The target is a myogenesis-regulating glycosidase-like protein from Neoptera, a group of winged insects, and the chain used here may be just one domain of it.

Target sequence: MPVVKFSYTPWDYDNETLEIARNLTDLHAKYAPRILELMQKAVEDGTPVNLPIWWLDPTDSTAQTIDSEFLLGEDIFVAPVIYHKNTDRDIYLPKGSWRDEVDPEHPTIEGPTWLRDYPAPLNTLPYFTRITSS

The starting binder is a helical minibinder of 65 residues: SFREELKAALDAGKALNDRKGSPPKKARLDSLDKVFKVIDASGQATERMYRFLINQTYFVMRLMQ

Predicted complex (target, then binder):
Amino acid sequence: MPVVKFSYTPWDYDNETLEIARNLTDLHAKYAPRILELMQKAVEDGTPVNLPIWWLDPTDSTAQTIDSEFLLGEDIFVAPVIYHKNTDRDIYLPKGSWRDEVDPEHPTIEGPTWLRDYPAPLNTLPYFTRITSS
Amino acid sequence: SFREELKAALDAGKALNDRKGSPPKKARLDSLDKVFKVIDASGQATERMYRFLINQTYFVMRLMQ
């Protein structure tokens, strides 16, 4: 599965499906100010808006193989359901502390780890925010 | 190979830094070079990882021009 990339650069050769981008519209609306900050940083130094999940630990051999998940900056993790099955999906969370933003209990999950059989019914977009602490 | 293309792109980007780079762009190229060295040392970097880094390196160089 290809990694979904939301890059403004013309040489992004890994074509993501426009359907995935459309399904993320509500996420983009909620995080629009953060996405604008990421776009400004991309113009300033070239850091892209979306990143592969291996970016957080490039030596993580599991993260290297996964192209069905992505990051917005280094702080928002998204695991879209590209082809629908209305039960669940497996999610690999990379290194970090992650708050589940979809689960009503908003648990904190420590990566790297697999979340098996994560509930992903028809209208669910799994996403997590990275918790930074001193 | 994509590995050799990435190394060449990073070398070219470093040559541009002295004349065209701003501090944020120089720092970004340094970060890309560090990631290259980590994944290269692992011996298991994928073609897709190298292509991502190549595209990122070319993009920073384009911003310098």

The site spans helices and loops of the target. It includes the aromatic pair Trp54 and Trp55, the prolines Pro48, Pro52 and Pro58, and a stretch from Ala42 to Thr47 containing the acidic Glu44 and Asp45. The binder faces it with its second and third helices. All structures and binding effects here are model predictions, and experiments might show something different.

## Proline at position 35

How does p.Val35Pro compare with the running best, the starting design? It probably underperforms by a wide margin. Val35, in the binder's second helix, rests against the target's Trp55 and Pro58, whereas the variant cannot be placed on the target with confidence. Proline lacks the backbone NH that a helix uses for hydrogen bonding, so it likely distorts this segment.

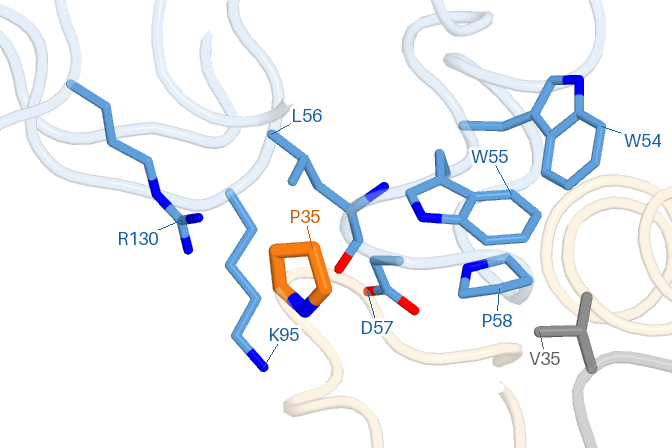
The p.Val35Pro variant is laid onto the earlier pose near target Trp54, Trp55 and Pro58, with the old side chain gray, the new one orange and target residues blue. Throughout, dashed lines are the polar contacts of just the one model drawn; a bond that most other predictions lack is treated as absent in the text.

## Methionine at position 52

Would p.Phe52Met be preferred for engaging the target? No, the running best is predicted to bind better. Phe52, in the binder's third helix, lies against the target's Pro52, Trp54 and Trp55. Methionine keeps Pro52 and Trp54 but loses Trp55, and a new contact between binder Leu63 and target Asp45 does not make up the difference. A flexible chain seems to cover this patch less well than a flat ring.

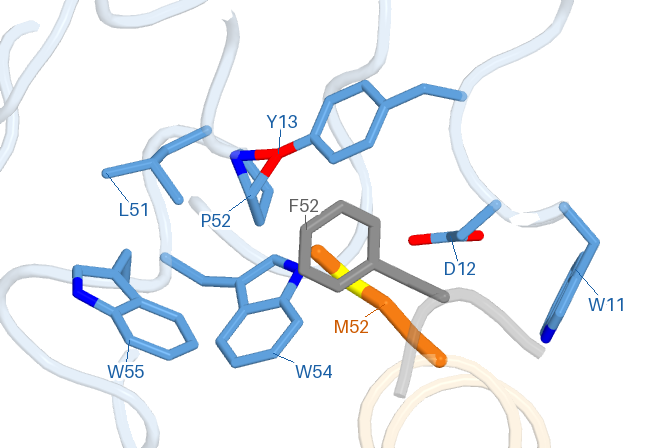
The p.Phe52Met swap is shown with target Leu51, Pro52, Trp54 and Trp55.

## Glutamate at position 48

Is p.Arg48Glu deleterious to binding? Yes, the prediction is that it is severely so. Arg48, in the binder's third helix, has no consistent contact with the target, yet the variant has no dependable binding arrangement. Lost contacts cannot explain this. The target's Asp14 and Asp67 lie in the vicinity, so reversing the charge may turn attraction into repulsion.

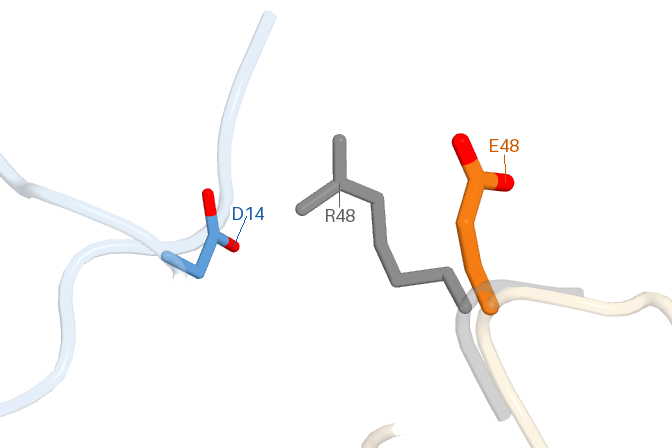
The p.Arg48Glu variant is laid onto the earlier pose near target Asp14.

## Phenylalanine at position 49

Does p.Met49Phe weaken or strengthen the binder's grip? It is expected to weaken it greatly. Met49, in the binder's third helix, fits against the target's Trp54 and Gln64, and with phenylalanine the placement of the binder becomes uncertain. Methionine can bend to follow a surface, while a rigid ring may be too broad for this space.

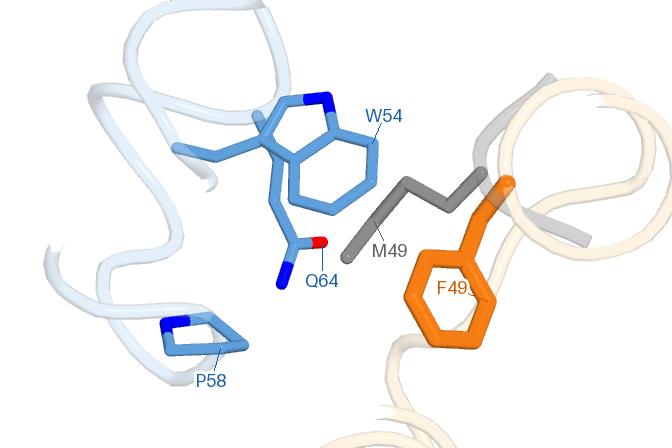
The p.Met49Phe swap is shown with target Trp54, Pro58 and Gln64.

## Tyrosine at position 53

Does p.Leu53Tyr reduce affinity for the target? Yes, predicted affinity falls sharply. Leu53, in the binder's third helix, makes a nonpolar contact with the target's Trp54, but no reliable complex emerges for the variant. Tyrosine is longer and ends in a hydroxyl, so it may crowd the tryptophan or bury a polar group without a partner.

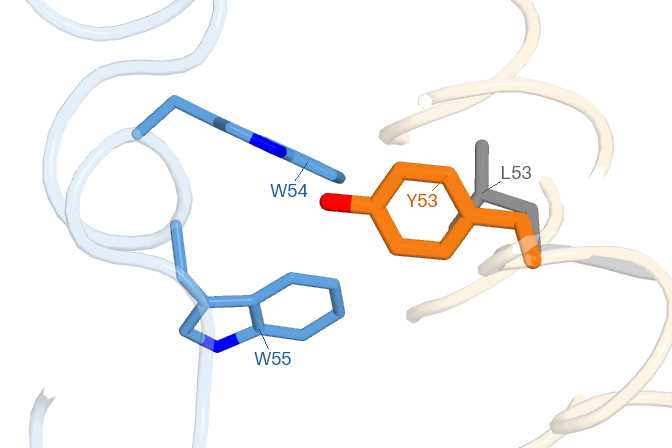
The p.Leu53Tyr variant is laid onto the earlier pose near target Trp54 and Trp55.

## Alanine at position 52

How does p.Phe52Ala measure up to the running best? It probably falls far short. The binder's ring spans target Pro52, Trp54 and Trp55, and once it is cut back to a methyl group the binder has no convincing position on the target. Alanine suits helices well, so the likely cause is the gap left in the interface.

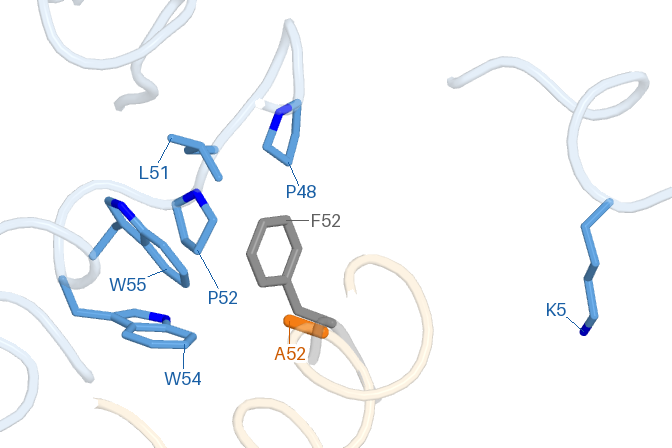
The p.Phe52Ala swap is shown with target Pro48, Pro52, Trp54 and Trp55.

## Lysine at position 52

Would p.Phe52Lys be the better choice for engaging the target? No, the running best is modelled to bind far better. Phenylalanine's contacts with the target's proline and tryptophans give way to an unresolved binding mode. Lysine has length but no flat face, and its charged tip is probably costly to bury in this nonpolar patch.

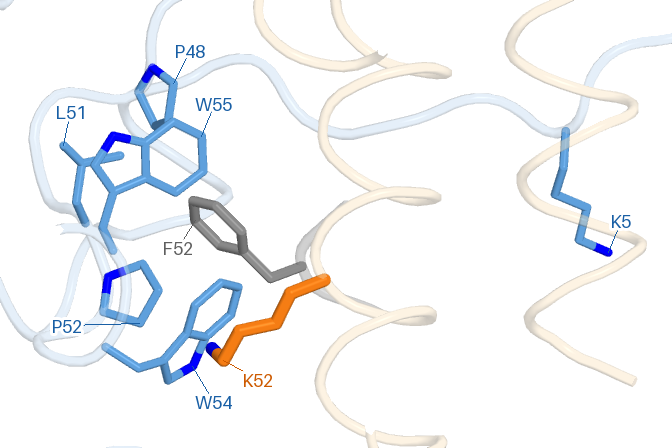
The p.Phe52Lys swap is shown with target Lys5, Pro52, Trp54 and Trp55.

## Isoleucine at position 35

Is p.Val35Ile harmful to binding? Yes, it is predicted to be. Isoleucine in the binder's second helix touches target Trp55 and Pro58 just as valine does, so the contacts do not account for the loss. Perhaps the space is already filled, and the extra carbon strains the fit.

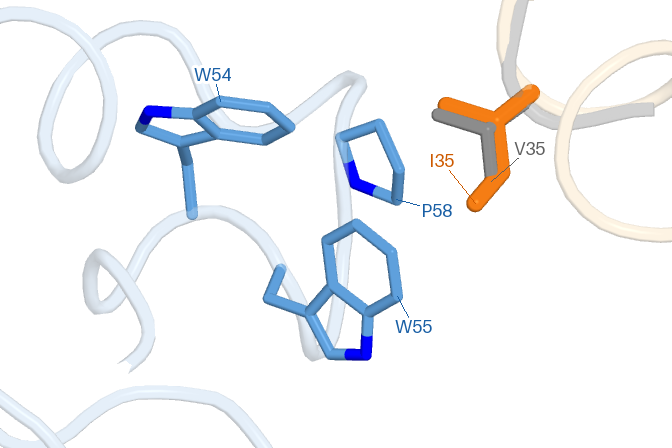
The p.Val35Ile swap is shown with target Trp54, Trp55 and Pro58.

## Isoleucine at position 52

Does p.Phe52Ile loosen or tighten the grip? In the model it loosens it drastically. Where the binder's phenylalanine meets target Pro52, Trp54 and Trp55, isoleucine yields no trustworthy complex. Being hydrophobic is apparently not enough. A short side chain that branches close to the backbone probably lacks the reach of phenylalanine, which methionine partly supplies.

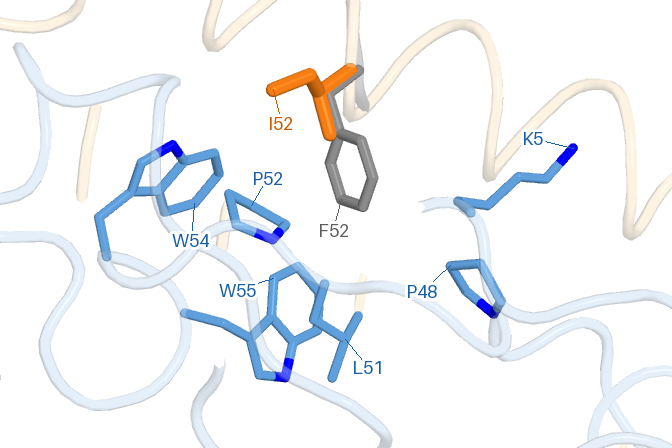
The p.Phe52Ile swap is shown with target Leu51, Pro52, Trp54 and Trp55.

## Threonine at position 32

Does p.Leu32Thr lower the binder's affinity? Yes, computed affinity drops steeply. Leu32, in the binder's second helix, leans on the target's Trp55, and the variant does not settle into a clear position. Threonine is shorter, more polar and less suited to a helix, so it may both uncover the tryptophan and unsettle the backbone.

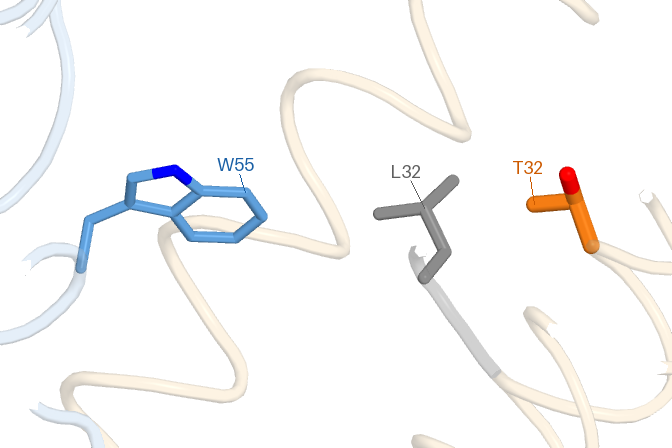
The p.Leu32Thr variant is laid onto the earlier pose near target Trp55.

## Phenylalanine at position 63

How does p.Leu63Phe fare against the running best? It probably performs much worse. Leu63, near the end of the binder's third helix, only grazes the target's Ala42, Val43, Asp45 and Gly46. With phenylalanine, it is unclear where the binder sits. Such light contact hardly explains so large a loss, though the ring may not fit against the target's backbone here.

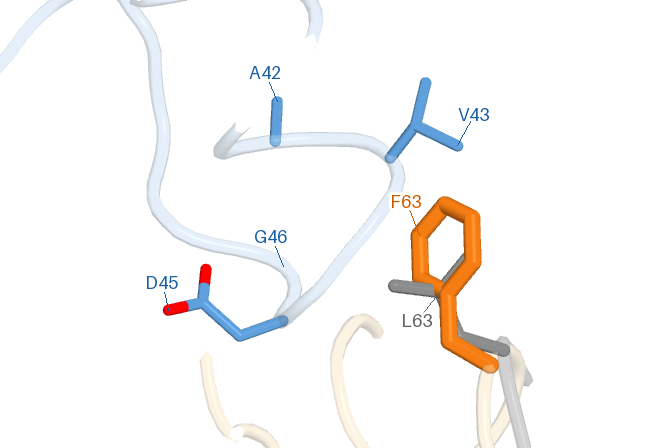
The p.Leu63Phe swap is shown with target Ala42, Val43, Asp45 and Gly46.

## Methionine at position 48

Would p.Arg48Met be preferred over the running best? No, the running best is expected to bind better. Neither arginine nor methionine holds a lasting target contact from this binder position, so any explanation is indirect. Removing the positive charge costs less than reversing it, which fits an attraction to the target's nearby acidic residues.

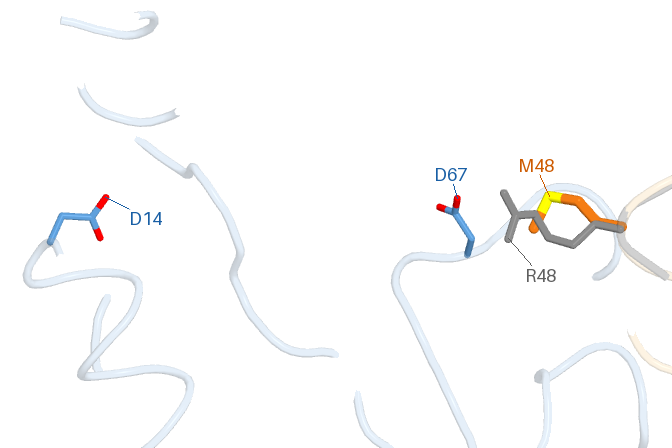
The p.Arg48Met swap is shown with target Asp14 and Asp67.

## Proline at position 63

Is p.Leu63Pro deleterious to binding? Yes, strongly, according to the prediction. The binder's leucine brushes target Ala42, Val43, Asp45 and Gly46, while the proline variant gives no credible bound structure. Proline may disrupt the last turn of the third helix. Since phenylalanine also fares badly, leucine's own shape may matter as well.

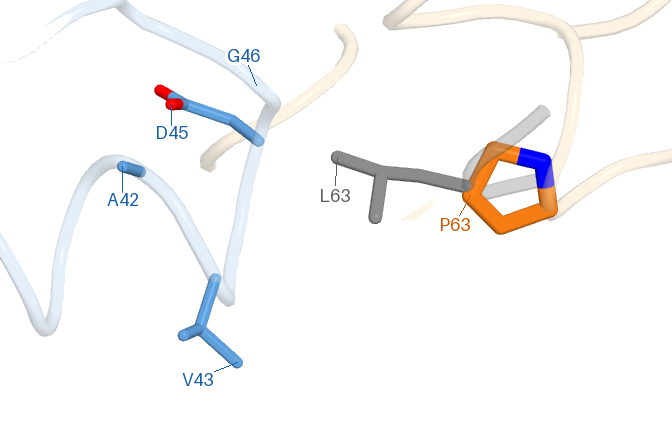
The p.Leu63Pro swap is shown with target Ala42, Val43, Asp45 and Gly46.

## Lysine at position 31

Does p.Ser31Lys weaken or strengthen the grip? It is predicted to strengthen it. Ser31, in the binder's second helix, scarcely reaches the target's Trp55, whereas lysine lies against it. The long, flexible chain can probably cover part of the ring while keeping its charge exposed to water, and lysine also favors helices more than serine does. This variant becomes the running best.

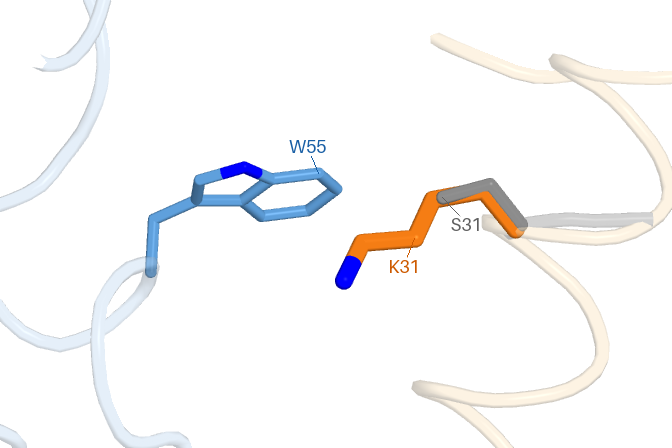
The p.Ser31Lys swap is shown with target Trp55.

## Isoleucine at position 28

Does p.Arg28Ile reduce affinity, with Lys31 now in place? No, predicted affinity rises. Arg28, in the binder's second helix, touches target Asp45, Thr47 and Trp55. Isoleucine keeps Asp45 and Thr47, gives up Trp55 and gains Gly46. Elsewhere, binder Pro24 moves from target Glu44 to Asp45, binder Lys25 also meets Asp45, and binder Phe52 picks up target Leu51.

Arginine's contact with Asp45 is packing rather than a salt bridge, so its charge may contribute little. A compact nonpolar side chain seems to seat the helix more snugly on this loop. The swap is kept alongside Lys31 in the new running best.

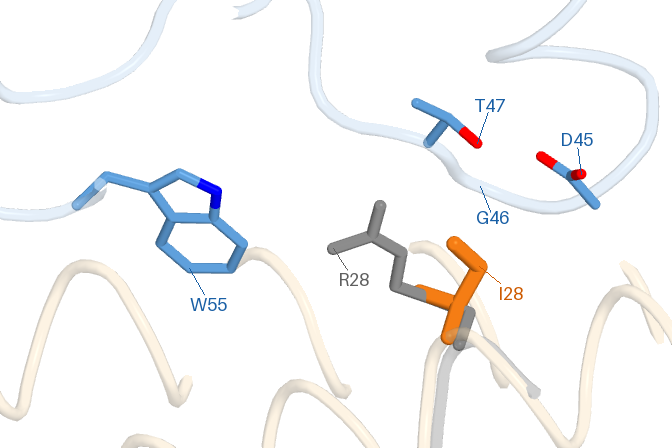
The p.Arg28Ile swap is shown with target Asp45, Gly46, Thr47 and Trp55.

## Alanine at position 13

How does p.Gly13Ala compare with the running best? It probably matches it. The position is in the binder's first helix, away from the site, and neither residue makes a regular target contact. Alanine generally stabilizes helices relative to glycine, but no clear benefit appears, and Gly13 stays.

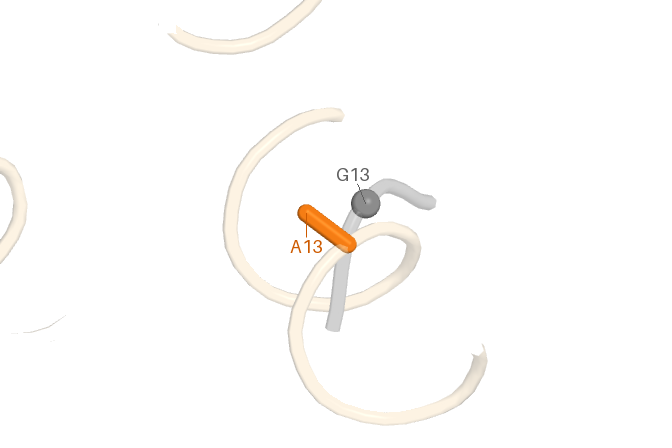
The p.Gly13Ala swap is shown with no target residue close enough to be drawn.

## Tyrosine at position 31

Would p.Lys31Tyr be preferred for engaging the target? No, the running best is computed to bind far better. The binder's Lys31 lies along target Trp55, but with tyrosine the binder's position is in doubt. Although aromatic rings can stack, this spot seems to suit a slender, flexible chain, and the lost positive charge may also count.

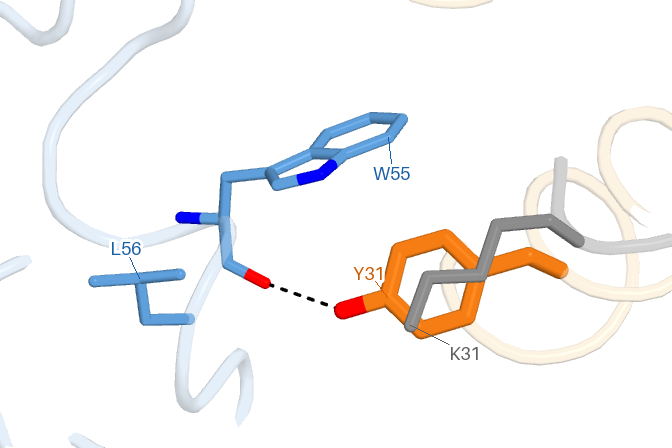
The p.Lys31Tyr swap is shown with target Trp55 and Leu56.

## The resulting design and the target's preferences

The best design overall carries p.Ser31Lys and p.Arg28Ile. It is predicted to bind far better than the starting design, and its interface is modelled with confidence.

Final sequence: SFREELKAALDAGKALNDRKGSPPKKAILDKLDKVFKVIDASGQATERMYRFLINQTYFVMRLMQ

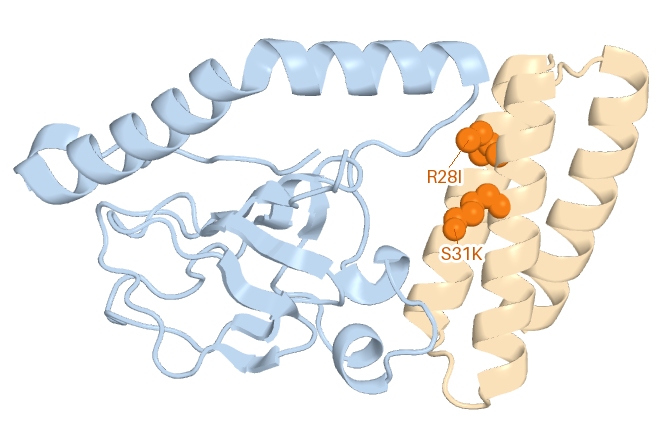
The whole final complex is shown with the target pale blue, the binder pale orange and the changed side chains, Ile28 and Lys31, as orange spheres.

The predictions favor a closely fitted, mostly nonpolar cover for the target's Trp54 and Trp55. Binder position 52 wants phenylalanine, whose ring spans both tryptophans along with target Leu51 and Pro52. On the Trp54 side, the binder does best with flexible Met49 and aliphatic Leu53. On the Trp55 side, it does best with long, slender Lys31, nonpolar Leu32 and small Val35, which also meets target Pro58.

Along the target's stretch from Ala42 to Thr47, the predictions favor compact Ile28 and moderately sized Leu63. Binder position 48 prefers a positive charge, and in the final model Arg48 forms a salt bridge with target Asp67. That model also has binder Lys25 hydrogen bonding to the backbone of target Glu44, with further packing from binder Pro24, Val38, Ile39, Gln56, Phe59 and Val60, though no swap tests these positions.

The predictions argue against aromatic rings at binder positions 31, 49, 53 and 63, proline at 35 or 63, and extra bulk at 35. They also disfavor a short polar residue at 32, a neutral or especially an acidic residue at 48, and trading the ring at 52 for a smaller, aliphatic or charged side chain.